Side-chain changes in a minibinder against a HicB-like antitoxin

A histidine on a β-strand, met by binder residues from both a helix and a loop, marked the site on the target, a HicB-like antitoxin domain-containing protein from Companilactobacillus. The starting binder, 67 residues long, laid its first helix against this region and paired its first strand with that of the target. All structures and binding outcomes below were predicted by computation, and none was measured experimentally.

Target sequence: MKAVYPIIMRNCKRNYYPYFIDIPDFDISLHAEDPYSGMQAARHRIVDEIDMLAENGKNIPRSNYIIPTSYQADIITLVDVDTNEFYNEKFEHENERHLSYN

Starting binder: SETQRLFEAAAEKAFELGLPRQKGFWFKLDGDDFVVNANGREYRFRLAERSPEAVEAAMEEVARRLQ

The predicted pose of the binder on its target:
Amino acid sequence: MKAVYPIIMRNCKRNYYPYFIDIPDFDISLHAEDPYSGMQAARHRIVDEIDMLAENGKNIPRSNYIIPTSYQADIITLVDVDTNEFYNEKFEHENERHLSYN
Amino acid sequence: SETQRLFEAAAEKAFELGLPRQKGFWFKLDGDDFVVNANGREYRFRLAERSPEAVEAAMEEVARRLQ
């Protein structure tokens, strides 16, 4: 599956992981050290979320090309995702037996 | 938006608690559940209401459990 989603990045001026990143179509937030790693983390997190939604028979947000204008942000950009592109990385995670909290 | 307000409160609390230092830190809303991932663990909190106080309390509990 190929799709495009906006992400919103703001530098929170902290000494570590200063970029706060919103992914509004999925109601997900994450942090990063810099914009490049933030975009990569966002792409992976979106693919993981899409795969979870599909496995549970839930609706997957359609591509969204609209740049939100109401955000206080340093960077607003679009990221492209392809769930087939990350298949091997996802398979490796499952083989490492990731667990939910107790 | 309501979600943006909640996430700003959650992010501010997370920074206060040092949570972004944890490996793979992220959070999301999943219907009425607020979900936080930190240090390979996923914590899920049912929200009785979508309020800054509720997500802030969830972050405090995550920090406590990670000690």

Each mutant was made from, and compared with, the best design so far, termed the incumbent. Changes always refer to binder residues.

1. Glu12Asp shortened a helix residue that formed a salt bridge with target Arg14, while Leu29Phe enlarged a strand residue whose backbone hydrogen-bonded to target Asp27. The mutant underperformed badly in silico, and the starting design remained the incumbent. No reliable complex was obtained. Aspartate may have lacked reach, or phenylalanine may have crowded the strand, but the effects could not be separated.

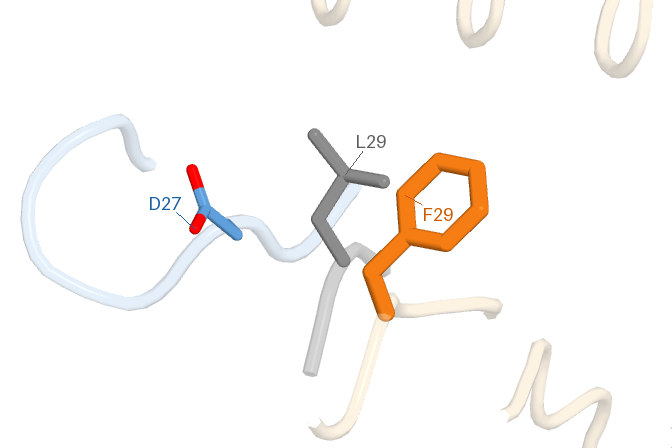
Leu29Phe beside target Asp27, with the old side chain in gray, the new one in orange and target residues in blue. These views use one predicted model apiece and draw its polar contacts as dashes; only those that persist from model to model count as bonds in the text.

2. Lys28Ile replaced a strand lysine that lay against target Ile28 and formed a salt bridge with target Glu49, close to the like charge of target Arg45. The change was predicted to be strongly deleterious and was discarded. The binder had no well-defined placement, suggesting that the charge pairing mattered more than any repulsion from the arginine.

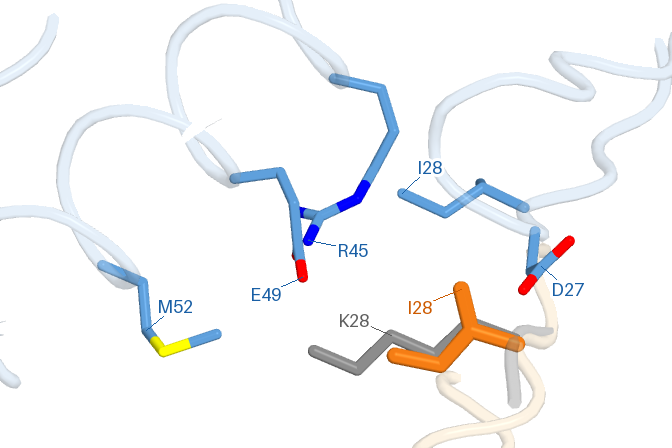
Lys28Ile superimposed on the earlier pose, with target Ile28, Arg45 and Glu49.

3. Leu19Arg introduced a charge at a loop position that made no persistent contact with the target. This mutant fell far below the incumbent in silico and was dropped. Its position on the target was uncertain, which the contacts did not explain; the leucine may have supported the binder's own fold.

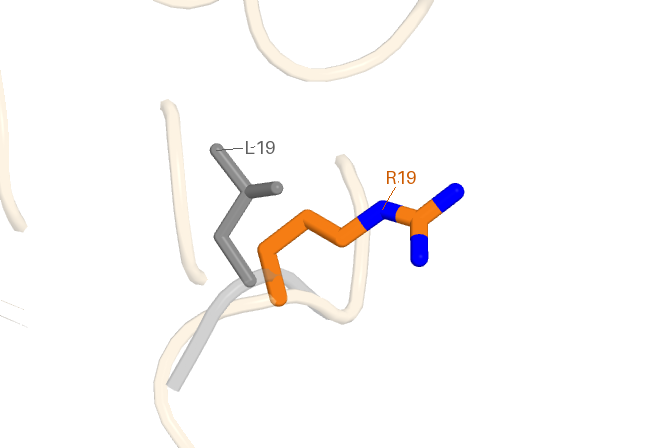
Leu19Arg superimposed on the earlier pose, with no target residue near enough to be drawn.

4. Gln4Thr shortened a residue early in the helix that rested on target Tyr71. It was predicted to be deleterious, and glutamine was retained. Threonine made no lasting contact with the target. That loss may have contributed, as may the modest helix propensity of threonine.

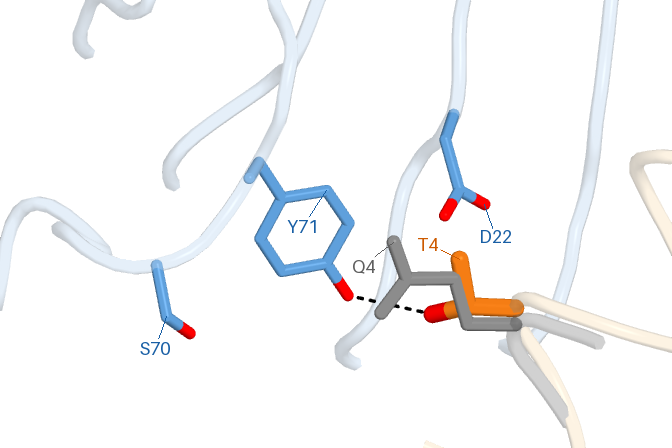
Gln4Thr near target Asp22, Ser70 and Tyr71.

5. Phe7Lys and Phe27Ile removed aromatic rings from the helix and strand, respectively. Phe7 had lain across target Asp27, Ile28 and Ser29, while Phe27 had touched target Phe20 and Ser29, sharing a backbone hydrogen bond with the latter. The mutant outperformed the starting design by a wide margin in silico and became the incumbent. Lys7 formed salt bridges with target Asp22 and Asp27, and Ile27 kept the backbone bond. Elsewhere, binder Pro20 reached target Tyr17, binder Lys28 no longer lay near target Arg45, and binder Asp30 lost a salt bridge to target Lys58. A cation plausibly suited the acidic patch better than a ring, although neither change was tested alone.

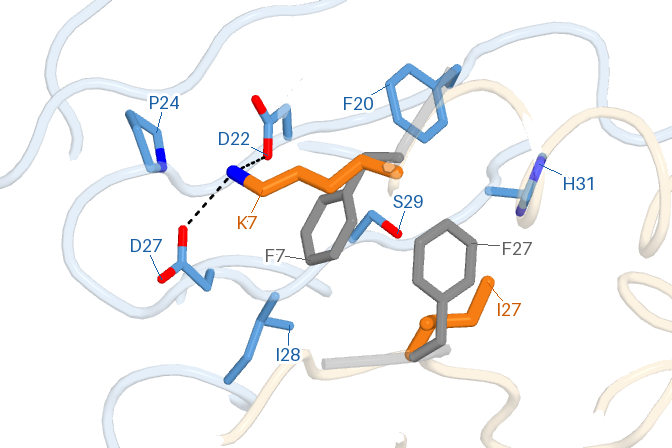
Phe7Lys and Phe27Ile with target Phe20, Asp22, Asp27 and Ser29.

6. Lys7Leu removed the charge facing target Asp22 and Asp27, and Glu8Gln neutralized a helix residue that only grazed target Arg10. Together they were predicted to be highly deleterious, and neither was kept. No dependable binding mode emerged. Loss of the lysine's salt bridges was the likelier cause, though the second change may have added to it.

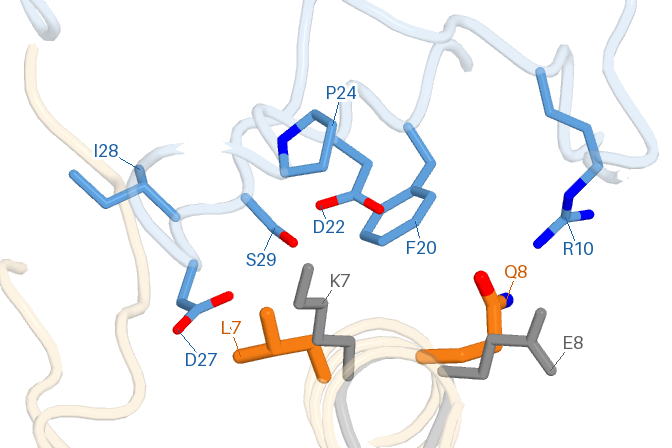
Lys7Leu and Glu8Gln with target Arg10, Asp22 and Asp27.

7. Gln4Ile and Ala11Val placed branched hydrophobic residues in the helix, where glutamine had touched target Tyr71 and alanine target Phe20. The pair was predicted to be beneficial, and the mutant took over as incumbent. Ile4 made no regular target contact, so touching Tyr71 was evidently dispensable. Val11 stayed on target Phe20, while binder Phe15 gained contact with target Pro18 and binder Ile27 with target Ser29. Valine may have filled the space over the aromatic ring more fully, but its contribution was not isolated.

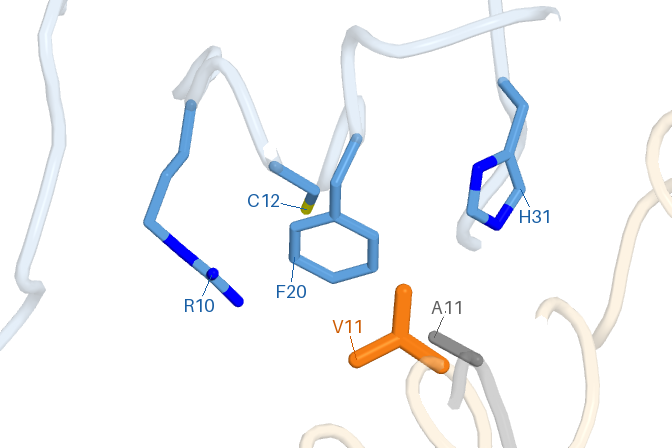
Ala11Val among target Arg10, Cys12, Phe20 and His31.

8. Ile4Arg altered a helix residue standing clear of the target, and Phe15Gln replaced one nestled among target Cys12, Arg14, Tyr16, Tyr17, Pro18 and His31, with its backbone hydrogen-bonded to Tyr16. The mutant underperformed severely in silico and was set aside. Arg4 reached target Tyr71, and binder Glu8 met target Phe20, but binder Lys7 stopped packing against target Asp22. Gln15 packed only against target Arg14 and hydrogen-bonded to the backbone of target Tyr17. These additions probably failed to offset the missing ring, although the arginine could also have been responsible.

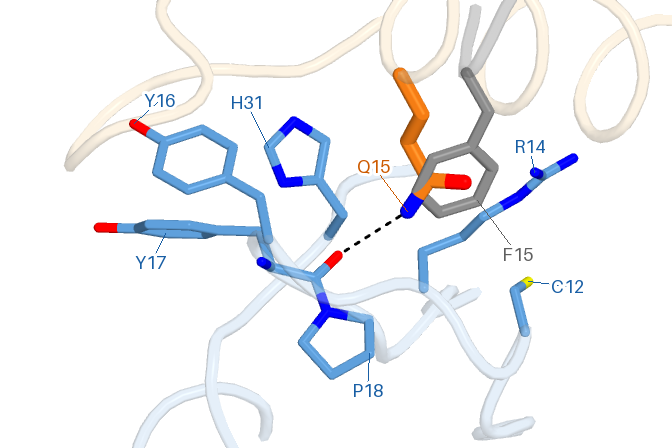
Phe15Gln with target Cys12, Arg14, Tyr16, Tyr17, Pro18 and His31.

9. Trp26Asp put an acid on the strand where the indole had lain against target Arg45. The prediction was strongly deleterious, so tryptophan stayed. Asp26 did form a salt bridge with that arginine and touched target Leu30, while binder Ile27 lost its packing on target Ser29. A broad ring against the arginine apparently offered more than the charge pair, and aspartate is also poorly suited to strands.

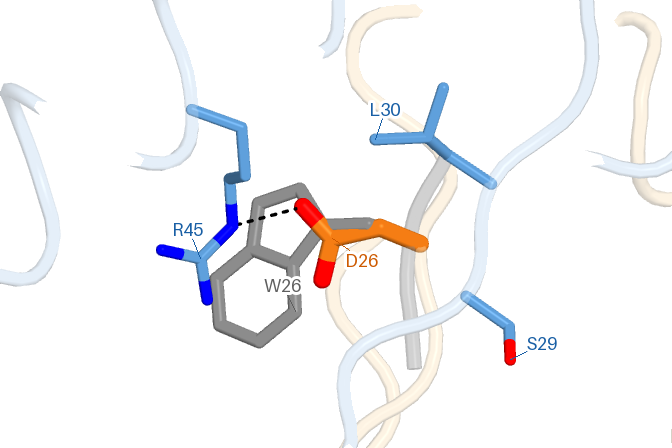
Trp26Asp beside target Ser29, Leu30 and Arg45.

10. Arg21His exchanged a loop residue resting on target Tyr16. In silico the mutant underperformed the incumbent, and it was not carried forward. Histidine touched the same tyrosine, so the contacts gave no clear explanation. The longer, charged arginine may have engaged the ring more favorably.

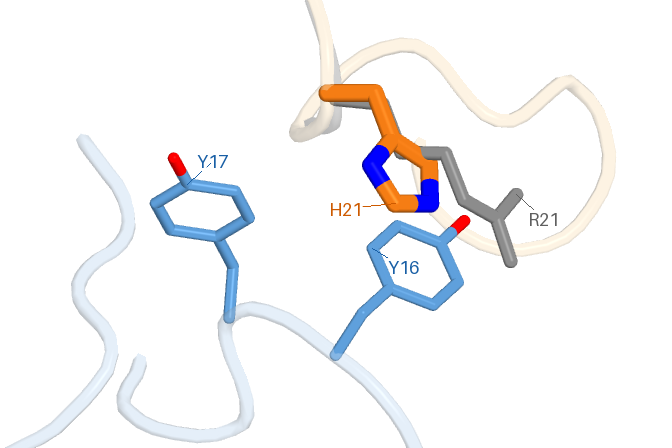
Arg21His beside target Tyr16 and Tyr17.

11. Lys7Leu, at the helix position bridging target Asp22 and Asp27, was combined with Trp26Phe, which reduced the ring lying on target Arg45. The combination was predicted to be very deleterious and was rejected. The complex could not be modelled with confidence. As this echoed the earlier Leu7 mutant, it said little about phenylalanine at position 26.

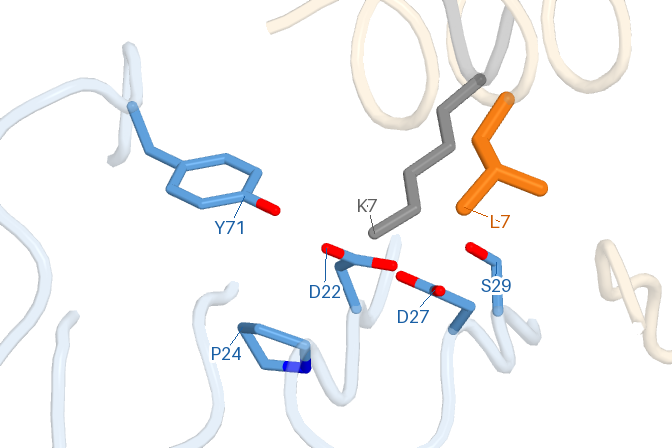
Lys7Leu superimposed on the earlier pose, with target Asp22, Asp27 and Ser29.

12. Lys28Tyr and Leu29Met altered adjacent strand residues, the first touching target Ile28 and paired with target Glu49, the second bonded through its backbone to target Asp27. The incumbent far outperformed this mutant in silico and was retained. No trustworthy placement was found. As with Lys28Ile, the missing salt bridge was a plausible cause, though an effect of methionine could not be excluded.

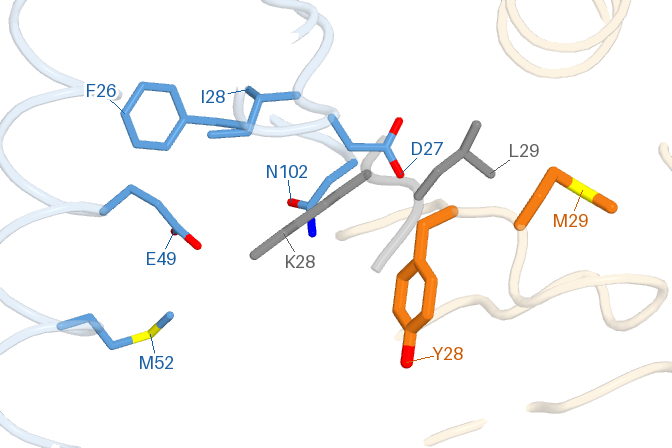
Lys28Tyr and Leu29Met with target Asp27, Ile28, Glu49 and Met52.

13. Lys7Met alone substituted a similarly long but uncharged side chain for the lysine engaging target Asp22 and Asp27. It was predicted to be strongly deleterious and was not adopted. The binding mode became uncertain, implying that charge mattered more than length. The original Phe7 had supported a complex without a charge, perhaps through its broader packing in a different sequence background.

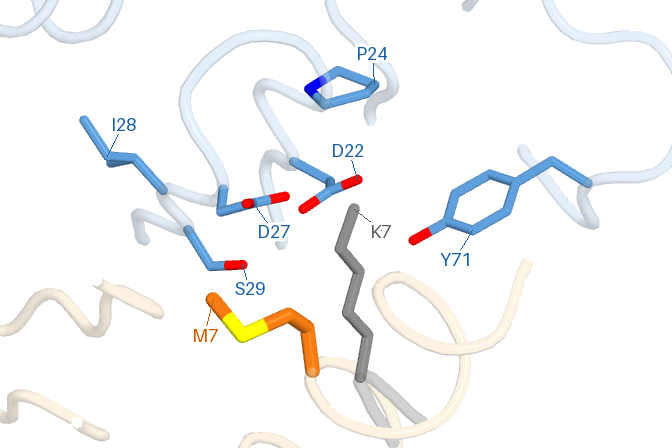
Lys7Met near target Asp22, Pro24 and Asp27.

14. Lys7Glu reversed the charge facing target Asp22 and Asp27, and Pro20Val replaced a loop residue lying against target Tyr16, Tyr17 and His31. A large underperformance in silico left the incumbent in place. The binder could not be positioned reliably. Repulsion between acids was a likely cause, and removing proline may also have loosened the loop.

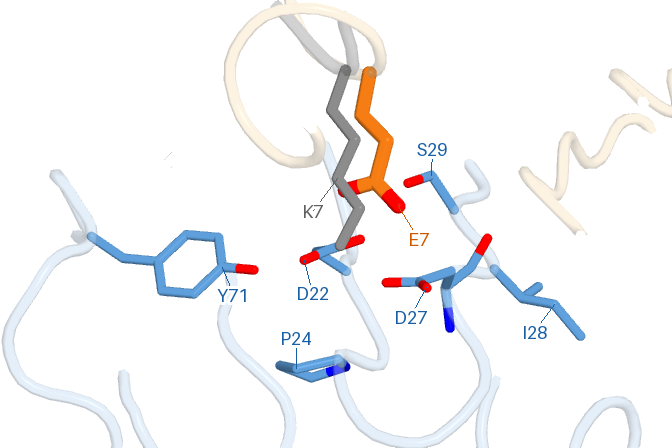
Lys7Glu superimposed on the earlier pose, with target Asp22, Asp27 and Tyr71.

15. Lys7Glu was next made by itself, again replacing the partner of target Asp22 and Asp27. This too was predicted to be highly deleterious, and lysine was kept. The complex remained ill-defined, consistent with repulsion from the aspartates. Charge reversal was therefore sufficient, leaving the effect of Pro20Val unknown.

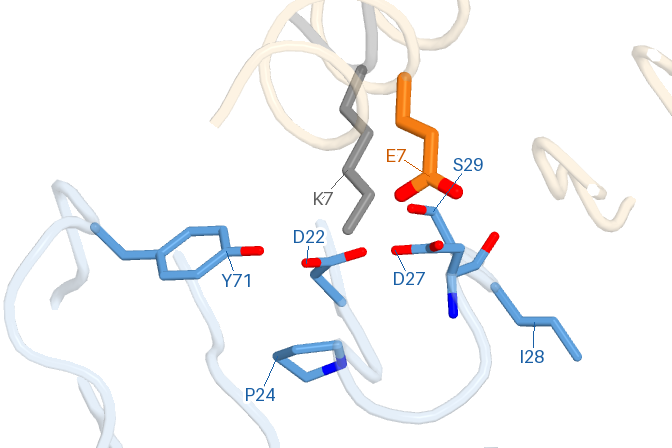
Lys7Glu as a single change, superimposed on the earlier pose near target Asp22 and Asp27.

16. Phe15Tyr added a hydroxyl to the helix ring enclosed by target Cys12, Arg14, Tyr16, Tyr17, Pro18 and His31. The mutant outperformed the incumbent in silico and replaced it. Tyr15 kept the backbone bond to target Tyr16 and most of the packing, and added hydrogen bonds to target His31 and the backbone of target Tyr17 and Pro18. Its packing on Pro18 lapsed, as did that of binder Ile27 on target Ser29. Tyrosine probably satisfied the pocket's polar groups while preserving the aromatic bulk that glutamine had lacked.

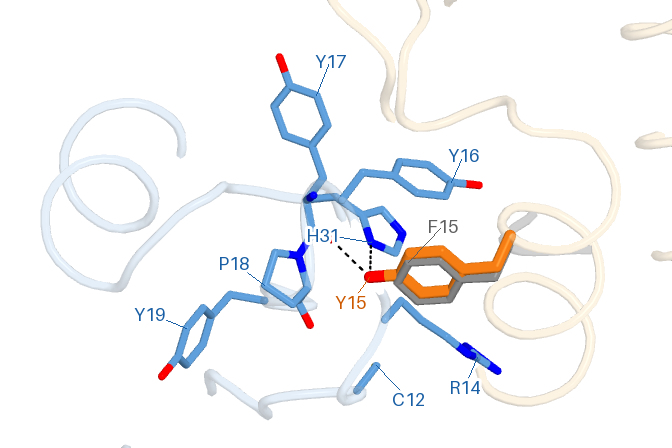
Phe15Tyr with target Cys12, Arg14, Tyr16, Tyr17, Pro18 and His31.

The best design overall carried Gln4Ile, Phe7Lys, Ala11Val, Phe15Tyr and Phe27Ile. It far outperformed the starting binder in silico, and its interface was predicted with confidence.

Final binder: SETIRLKEAAVEKAYELGLPRQKGFWIKLDGDDFVVNANGREYRFRLAERSPEAVEAAMEEVARRLQ

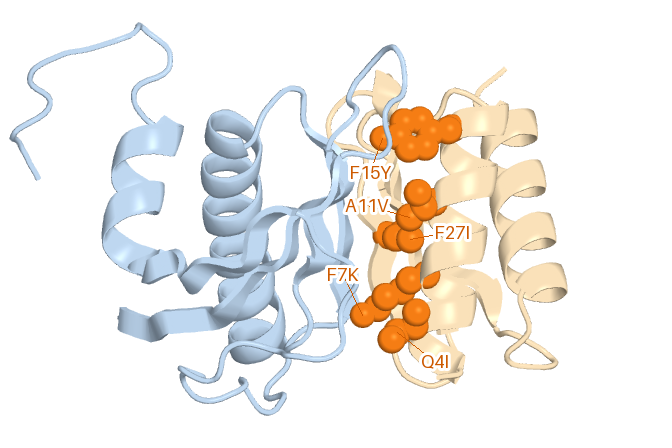
The whole final complex, with the target in pale blue, the binder in pale orange and side chains that differ from the start as orange spheres.

Against this target, the predictions favored lysines at binder position 7, facing target Asp22 and Asp27, and at position 28, facing target Glu49. They also favored a hydrogen-bonding aromatic at position 15 beside target His31, tryptophan at 26 against target Arg45, and arginine over histidine at 21 against target Tyr16. Valine at 11 over target Phe20 and isoleucine at 27 were supported only in combination with other changes. The final model also retained backbone pairing from binder positions 27 and 29 to target Ser29 and Asp27, salt bridges from binder Glu8 and Glu12 to target Arg10 and Arg14, and packing of binder Pro20 and Phe25 on target His31. The predictions argued against aliphatic or acidic residues at 7, loss of the charge at 28, exchange of the rings at 15 and 26 for smaller polar groups, threonine at 4, and arginine at 19, even though the original leucine there made no sustained contact with the target.